The target is a translation initiation factor from a Planctomycetota bacterium, possibly just one domain of it. Its site combines a helical face with a neighbouring proline-rich loop, and the binder is a nanobody, numbered sequentially along its chain. Every structure and binding effect here is computed, and none has been measured.

Target sequence: MPLDIPCPKCGSLRTCACLPPGPADTKPRVRQEVIKMRREKRGGGREIVILEGFHADVRLDDLARELKKRCGTGGTVKGPTIEIQGDHRDAIAAFLLERGFRSKRAGG

Starting nanobody: EVQLVESGGGVVQPGGSLRLSCVASRIIVSRRNMAWYRQTPGNQRDWLATIGDDGEKYYADSVKGRFTVSRDNAKNTVYLQMNSLRPEDTALYYCRDTTYNYWGQGTLVTVSS

In silico complex, binder last:
């Protein structure tokens, strides 16, 4: 019997890290909406990133405050959107992932 | 118990390279959003790079082009390849499962001439 068959759960060949499932191995809640990150030019050569598509239950003011800290920049909530100064889409995407959101770059 | 164990830190000259490893137990790294952070004394941990469960990679501006995050699912391991190291990269480097918010213990990188 070959010993190098990958573990079906984790894919490891010889150093399988799987143990019987515990509470910590359950899937986290993943939000269904995909947040669009749209870059726009504004006056004076400034760029902003507009975050669109949040479900109505999301507390945008809290999220925007944390995003501004993560990116080290300014921003604001405008209706159902968050605007962040500068093109920080990598940092925004990584932050949104930490909070259970998926995101995509709009327009490229 | 979930454990993330970083290794590969050490002393290196400016311009040098190191590869950090984060071996995970009790979680499956390919099903998690995994990230690297670093911390200098007296400061908050700074985010550096993330590899999502879909394989997408994200980098802080300060390391983009010099650092690369990757994973090896067969070894349940996440890597941080660090090139063109600078003295300001000296820090304690942490691996994090950002999906469930688990942290490793850190590995020390010192860049000095």
């Amino acid at each position: 019997m070959p010993l190098d068959i990958p573990c079906p759960k984790c894919g490891s060949l010889r150093t399988c890290a799987c143990l019987p499932p515990g509470p910590a191995d359950t899937k986290p809640r993943v939000r269904q909406e995909v947040i669009k990150m749209r870059r726009e030019k504004r006056g004076g050569g400034r760029e902003i990133v507009i975050l669109e598509g949040f479900h109505a239950d999301v507390r945008l003011d809290d999220l925007a405050r944390e995003l501004k800290k993560r990116c080290g920049t300014g921003g604001t909530v405008k209706g159902p959107t968050i605007e962040i100064q500068g093109d920080h889409r990598d940092a925004i995407a990584a932050f949104l992932l930490e909070r259970g959101f998926r995101s995509k770059r709009a327009g490229g | 118990e979930v454990q993330l164990v970083e290794s590969g830190g050490g002393v290196v000259q400016p311009g040098g390279s190191l590869r950090l490893s984060c071996v995970a137990s009790r979680i499956i790294v390919s099903r998690r959003n995994m990230a690297w952070y670093r911390q200098t004394p007296g400061n908050q941990r700074d985010w550096l790079a993330t590899i999502g469960d879909d394989g997408e990679k994200y980098y802080a501006d300060s390391v983009k082009g010099r650092f690369t995050v990757s994973r090896d699912n067969a070894k349940n391991t996440v890597y941080l390849q660090m090139n063109s190291l600078r003295p300001e990269d000296t820090a304690l480097y942490y691996c994090r499962d950002t999906t469930y918010n688990y942290w490793g213990q850190g590995t020390l990188v010192t860049v000095s001439s």

At the start, the binder's Trp47, Tyr58 and Asn33 rest on the helical face. Its Lys64 and Tyr59 backbone bond to target Asp90, while its Arg96 and Tyr37 bond to target Glu98. Its CDR1 and CDR3 loops reach the target's loop residues. Each candidate is compared with the reference, the best design so far, which stays in place unless beaten.

If we swap in D54Y/T99N, does the binder hold the target any differently? Not really; the predicted hold is about the same. In a shifted pose, CDR2's Tyr54 meets target Arg102, where aspartate had no steady partner. CDR3's Asn99 lies against target Pro28, as threonine did.

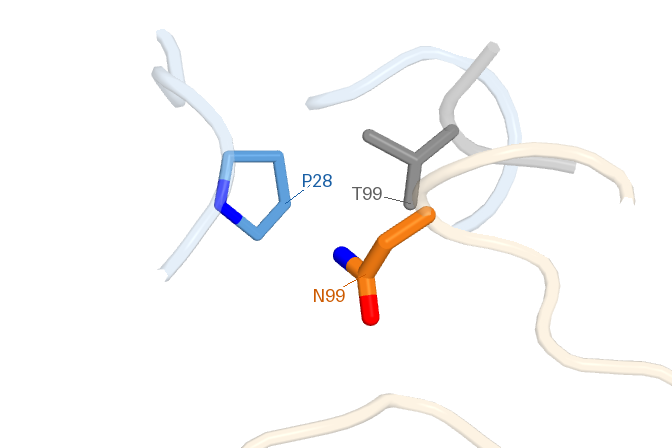
T99N beside target Pro28, with the old side chain gray, the new one orange and target residues blue. These views use one predicted model apiece and draw its polar contacts as dashes; the text goes by what most predictions agree on, which may be fewer bonds.

Would you expect G52L/Y58H to loosen the hold? Yes, it is predicted to loosen. In CDR2, Gly52 only grazed target Leu97, whereas leucine meets target Gly100 in a different pose. Tyr58 covered target Asp90, Ala93, Ala94 and Leu97, but the smaller histidine keeps only Leu97. Either edit could be responsible.

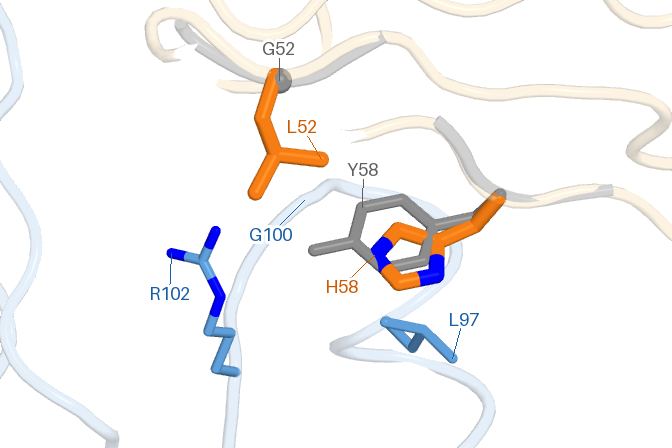
G52L/Y58H near target Leu97, Gly100 and Arg102, with the old binder overlaid on the new pose.

Does G52V help or hurt? It hurts predicted binding badly, and the model cannot place the binder with confidence. Glycine has no side chain and permits unusual backbone angles, so valine, like leucine, may crowd the spot near target Leu97 or strain CDR2.

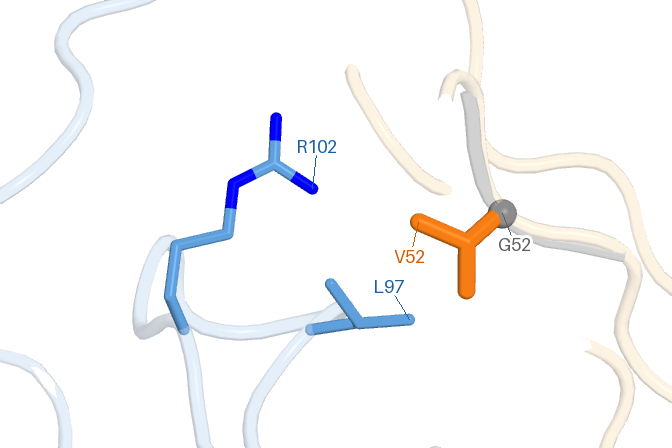
G52V overlaid on the earlier pose, near target Leu97 and Arg102.

Is R26F/Y59K better, worse or a tie? Worse, by prediction. In CDR1, Arg26 brushed target Ala17, and phenylalanine finds no lasting partner. CDR2's Lys59 keeps the backbone hydrogen bond to target Asp90. As the pose shifts, binder Asp61 gains a hydrogen bond to target His88, but binder Lys64 loses its salt bridge to Asp90, a plausible cost.

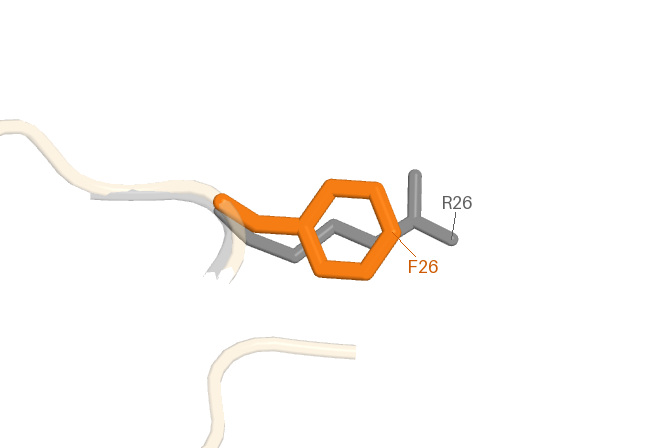
R26F, with the old binder overlaid on the new pose and no target residue close enough to draw.

With N33E/Y100L, does the hold change? Yes, the modelled hold weakens greatly, and no reliable pose emerges. CDR1's Asn33 lay against target Leu97, and CDR3's Tyr100 against target Pro28. A charge beside leucine or a lost ring beside proline could each do harm.

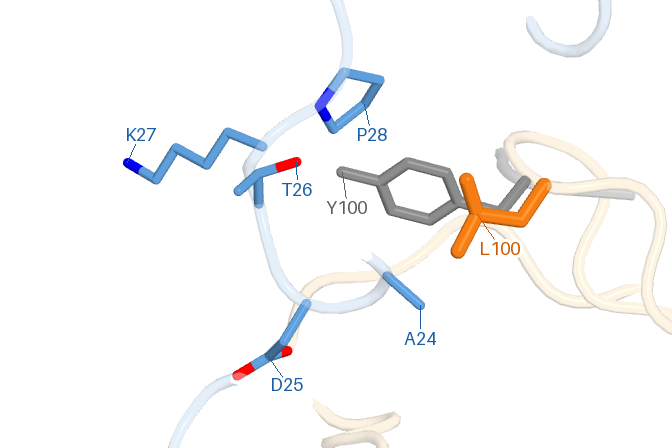
Y100L overlaid on the earlier pose, beside target Ala24 through Pro28.

Would you expect R26Y to weaken binding? Yes, the prediction is weaker. The binder trades a glancing touch on target Ala17 for one on Ala24, which explains little. Both aromatic replacements remove a positive charge, and that may matter.

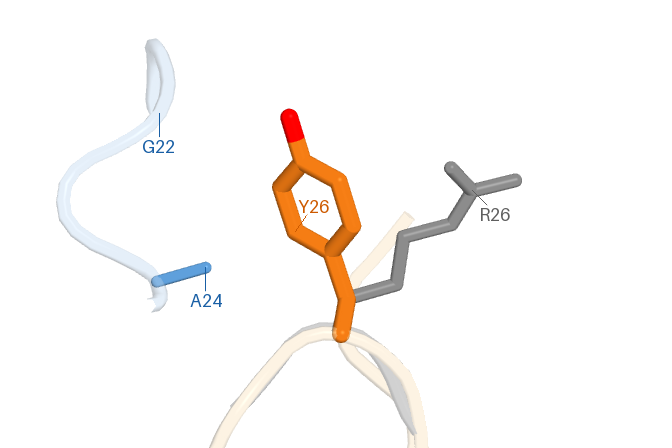
R26Y near target Gly22 and Ala24, with the old binder overlaid on the new pose.

Does R32I help or hurt? Neither, in the model. CDR1's Arg32 hydrogen-bonded to the backbone of target Ala24, while isoleucine makes no stable contact and the pose shifts. That bond seems dispensable in this reference.

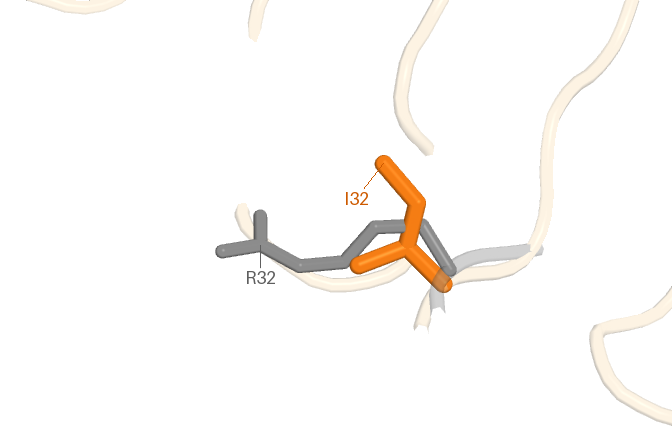
R32I, with the old binder overlaid on the new pose and no target residue in range.

How would you tag Y58N/R96K: better, worse or tie? Much worse in prediction, with no trustworthy pose. Asparagine lacks the broad ring that Tyr58 laid on the target helix. Lysine keeps the charge of CDR3's Arg96, but not the forked tip suited to pairing with target Glu98. The two effects cannot be separated.

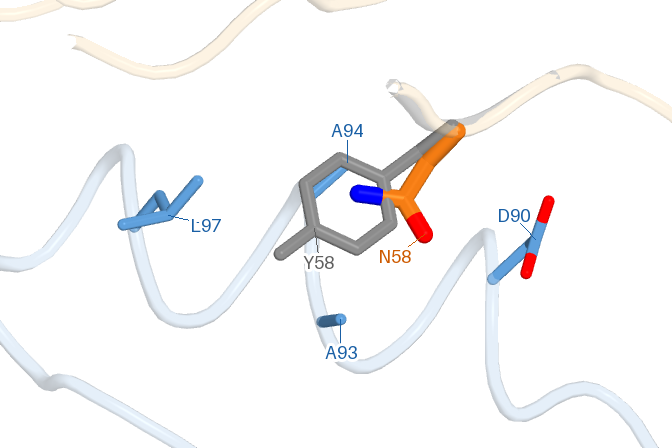
Y58N overlaid on the earlier pose, near target Asp90, Ala93, Ala94 and Leu97.

If we swap in Y59S/T98V, is the hold any different? Yes, it is predicted to improve, and this candidate becomes the reference. Ser59 preserves the backbone bond to target Asp90, and CDR3's Val98 sits against target Glu98 as threonine did. The pose shifts, and binder Tyr58 leaves target Ala94. Valine's extra methyl might suit glutamate's carbon stem, but the contacts neither explain the gain nor single out an edit.

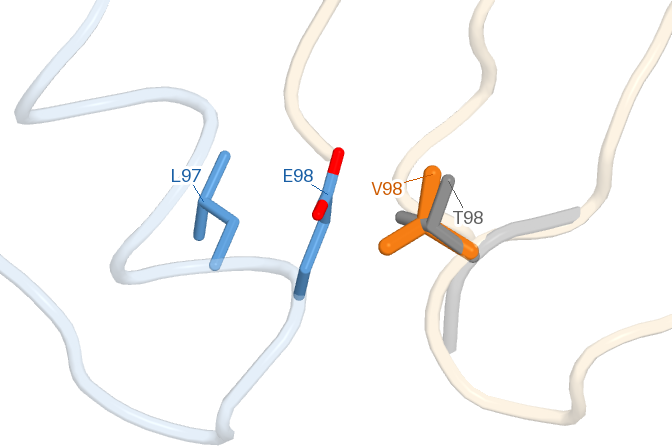
T98V near target Leu97 and Glu98, with the old binder overlaid on the new pose.

Would you expect Y58H/Y100F to loosen the hold? Yes, the computed hold loosens. His58 gains a hydrogen bond to target Asp90 but gives up Leu97. Phe100, lacking tyrosine's hydroxyl, loses target Lys27 and Pro28. The pose shifts and binder Ser59 loses its bond to Asp90, so the new bond probably cannot repay the losses.

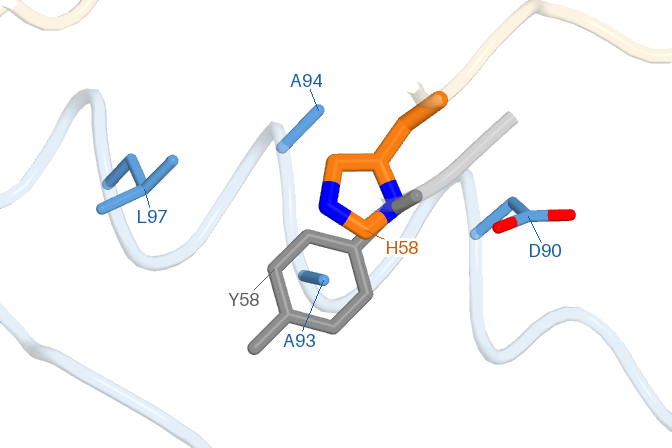
Y58H beside target Asp90, Ala93, Ala94 and Leu97.

Does I27L help or hurt? Neither; predicted binding stays about level, although the pose shifts. These similar greasy side chains in CDR1 both lack a steady target partner.

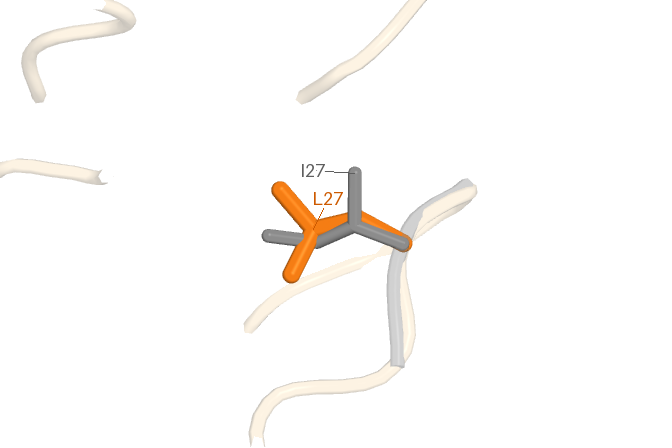
I27L, with the old binder overlaid on the new pose and no target residue nearby.

Is T99N on its own better, worse or a tie? Better, by prediction, and it joins Y59S/T98V in the reference. Threonine met only target Pro28. Asparagine keeps that contact, lies against target Leu19, pairs backbone to backbone with it, and hydrogen-bonds to the backbone of target Leu97. Its amide thus seems to help link loop and helix.

In the shifted pose, binder Ile28 also forms a backbone bond with target Ala24, and binder Ile28 and Arg31 settle against target Asp25. The same edit tied earlier alongside D54Y and without Y59S/T98V, so its benefit appears to depend on context.

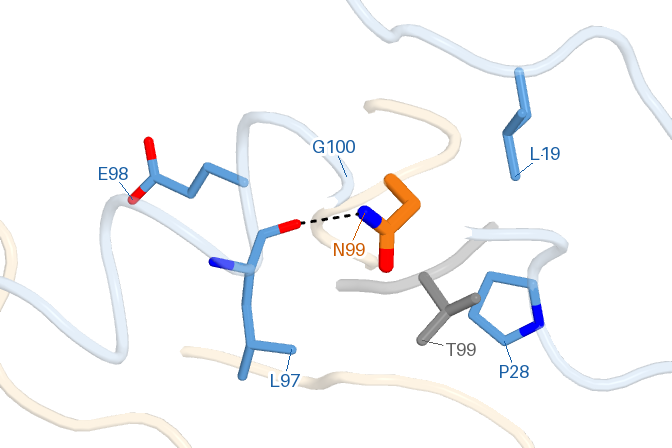
T99N among target Leu19, Pro28, Leu97, Glu98 and Gly100.

With R31S/R96Y, does the binder hold on differently? Yes, its predicted hold is far weaker. CDR1's Arg31 bonded to the backbone of target Asp25 and lay against Asp25 and Lys27, while Arg96 formed the salt bridge to target Glu98. Neither replacement keeps a steady contact. The pose shifts, parting binder Ile28 from target Ala24 and Asp25, and binder Arg32 from the backbone of target Thr26.

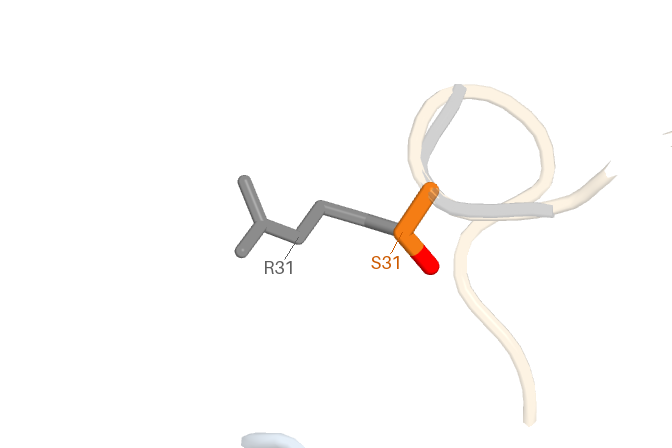
R31S, with the old binder overlaid on the new pose and no target residue within reach.

Would you expect Y100T to loosen the hold? Yes, in the model it does. Tyr100 now rests on target Leu19, Pro20, Pro21 and Pro28, and threonine holds none of them. As the pose shifts, binder Ile28 and Arg31 lose contacts too. Aromatic rings stack well on proline, but phenylalanine also lost contact in its paired edit, so the whole tyrosine may matter.

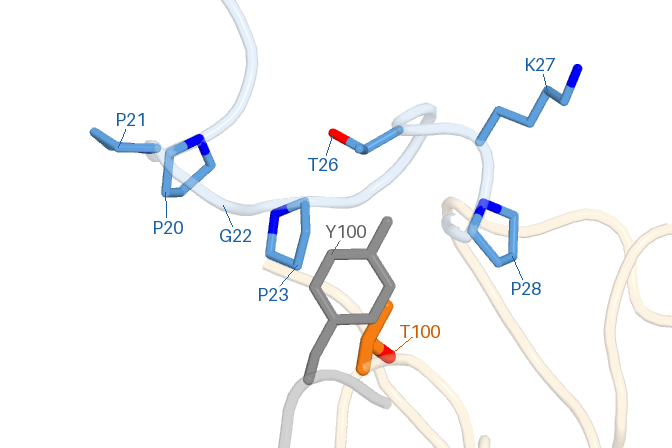
Y100T beside the target loop, including Pro20, Pro21, Lys27 and Pro28.

Does I27P/R31H help or hurt? It hurts predicted binding. Pro27 drops a faint touch on target Ala24, and His31 keeps none of arginine's contacts with target Asp25 and Lys27. The pose shifts, and binder Ile28 and Arg32 lose their bonds to the target loop. Histidine may be too short, or proline may distort CDR1.

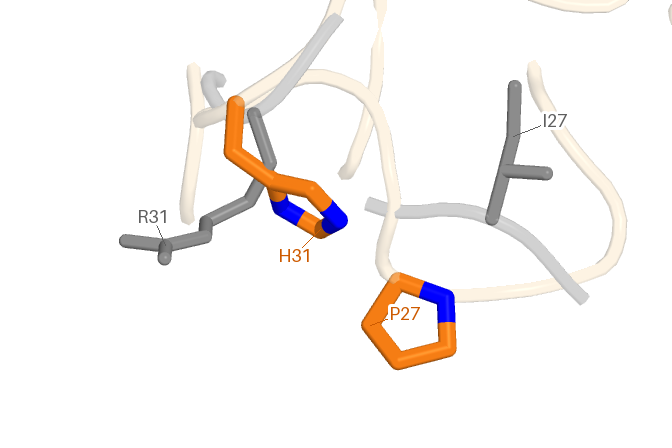
I27P/R31H, with the old binder overlaid on the new pose and no target residue close by.

Which tag fits T50K: better, worse or tie? Far worse, by prediction, with no dependable pose. CDR2's Thr50 sits just within reach of target Ala94 and Leu97. A long, charged lysine probably fits poorly against this nonpolar patch.

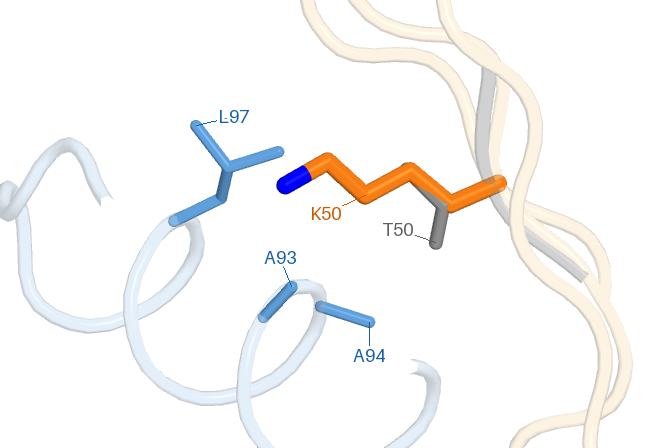
T50K overlaid on the earlier pose, near target Ala93, Ala94 and Leu97.

If we swap in D53V/V98A, does the hold change? Not really; the prediction is about even. CDR2's Val53 meets target Lys27 as aspartate did, while Ala98 only skims target Glu98. Binder Asn99 gains contacts with Glu98 and binder Tyr58 regains target Ala94, but binder Asp61 loses its bond to target His88. These changes may cancel out.

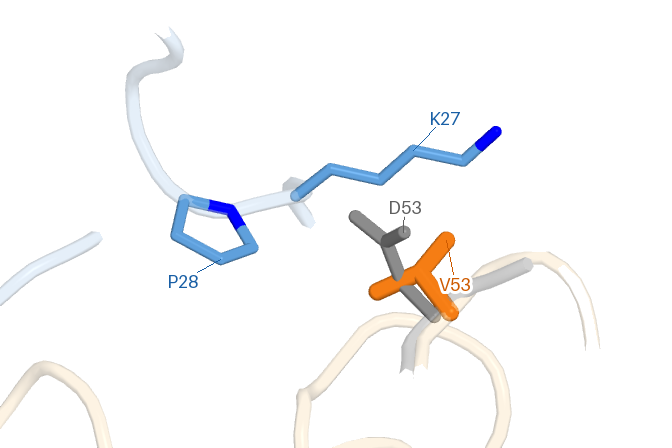
D53V beside target Lys27 and Pro28.

Would you expect I27Y to weaken the hold? Yes, it is predicted to weaken. Both side chains merely brush target Ala24, but the pose shifts and binder Asp61 loses target His88. Since leucine was tolerated earlier, the larger ring may disturb CDR1's shape.

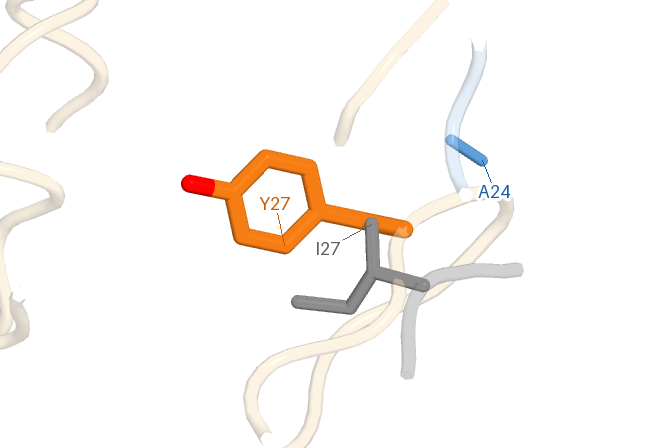
I27Y near target Ala24.

Does R31S alone help or hurt? It hurts the computed hold. Serine loses target Asp25 and Lys27, and binder Ile28 and Arg32 again lose their loop bonds in a shifted pose. A new contact between binder Tyr100 and target Thr26 does not make up for this. Arginine's reach seems to anchor CDR1, and the steeper fall with R31S/R96Y suggests that Arg96 contributes too.

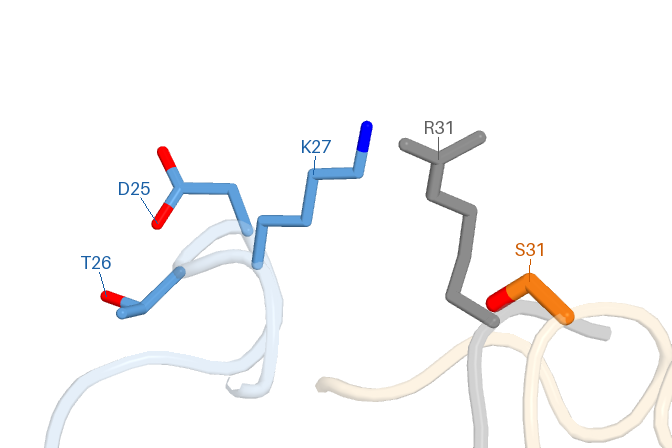
R31S beside target Asp25, Thr26 and Lys27.

The best design overall carries Y59S/T98V/T99N. It is predicted to bind far better than the start, with a confidently modelled interface.

Final nanobody: EVQLVESGGGVVQPGGSLRLSCVASRIIVSRRNMAWYRQTPGNQRDWLATIGDDGEKYSADSVKGRFTVSRDNAKNTVYLQMNSLRPEDTALYYCRDVNYNYWGQGTLVTVSS

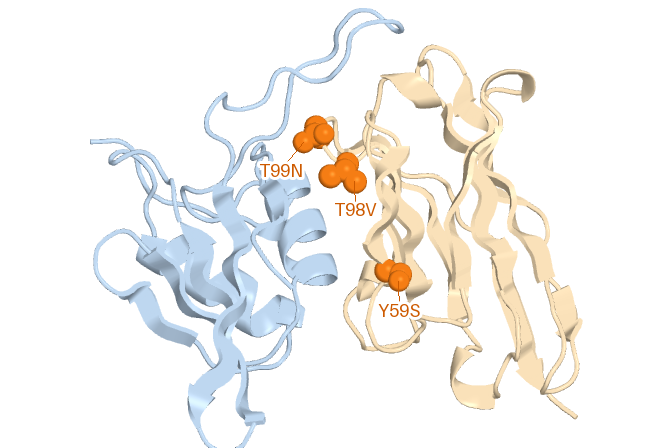
The whole final complex, with the target pale blue, the binder pale orange and the changed side chains as orange spheres.

What does this target want? On its helical face, the predictions favor aromatic cover from binder Trp47 and Tyr58, with positive partners for its acids: binder Lys64 for Asp90 and Arg96 for Glu98. Trp47 and Lys64 are never edited, and Tyr58 changes only in pairs, so their individual roles are less certain. Along the target loop, the predictions favor a long arginine at binder position 31, tyrosine at 100 against the prolines, and asparagine at 99 linking loop to helix, in the company of binder Ser59 and Val98.

The predictions argue against lysine at binder position 50, bulk at 52, aromatic rings at 26, tyrosine at 27, and shorter side chains at 31 or 100. Above all, they favor designs that engage the target's helix and loop together.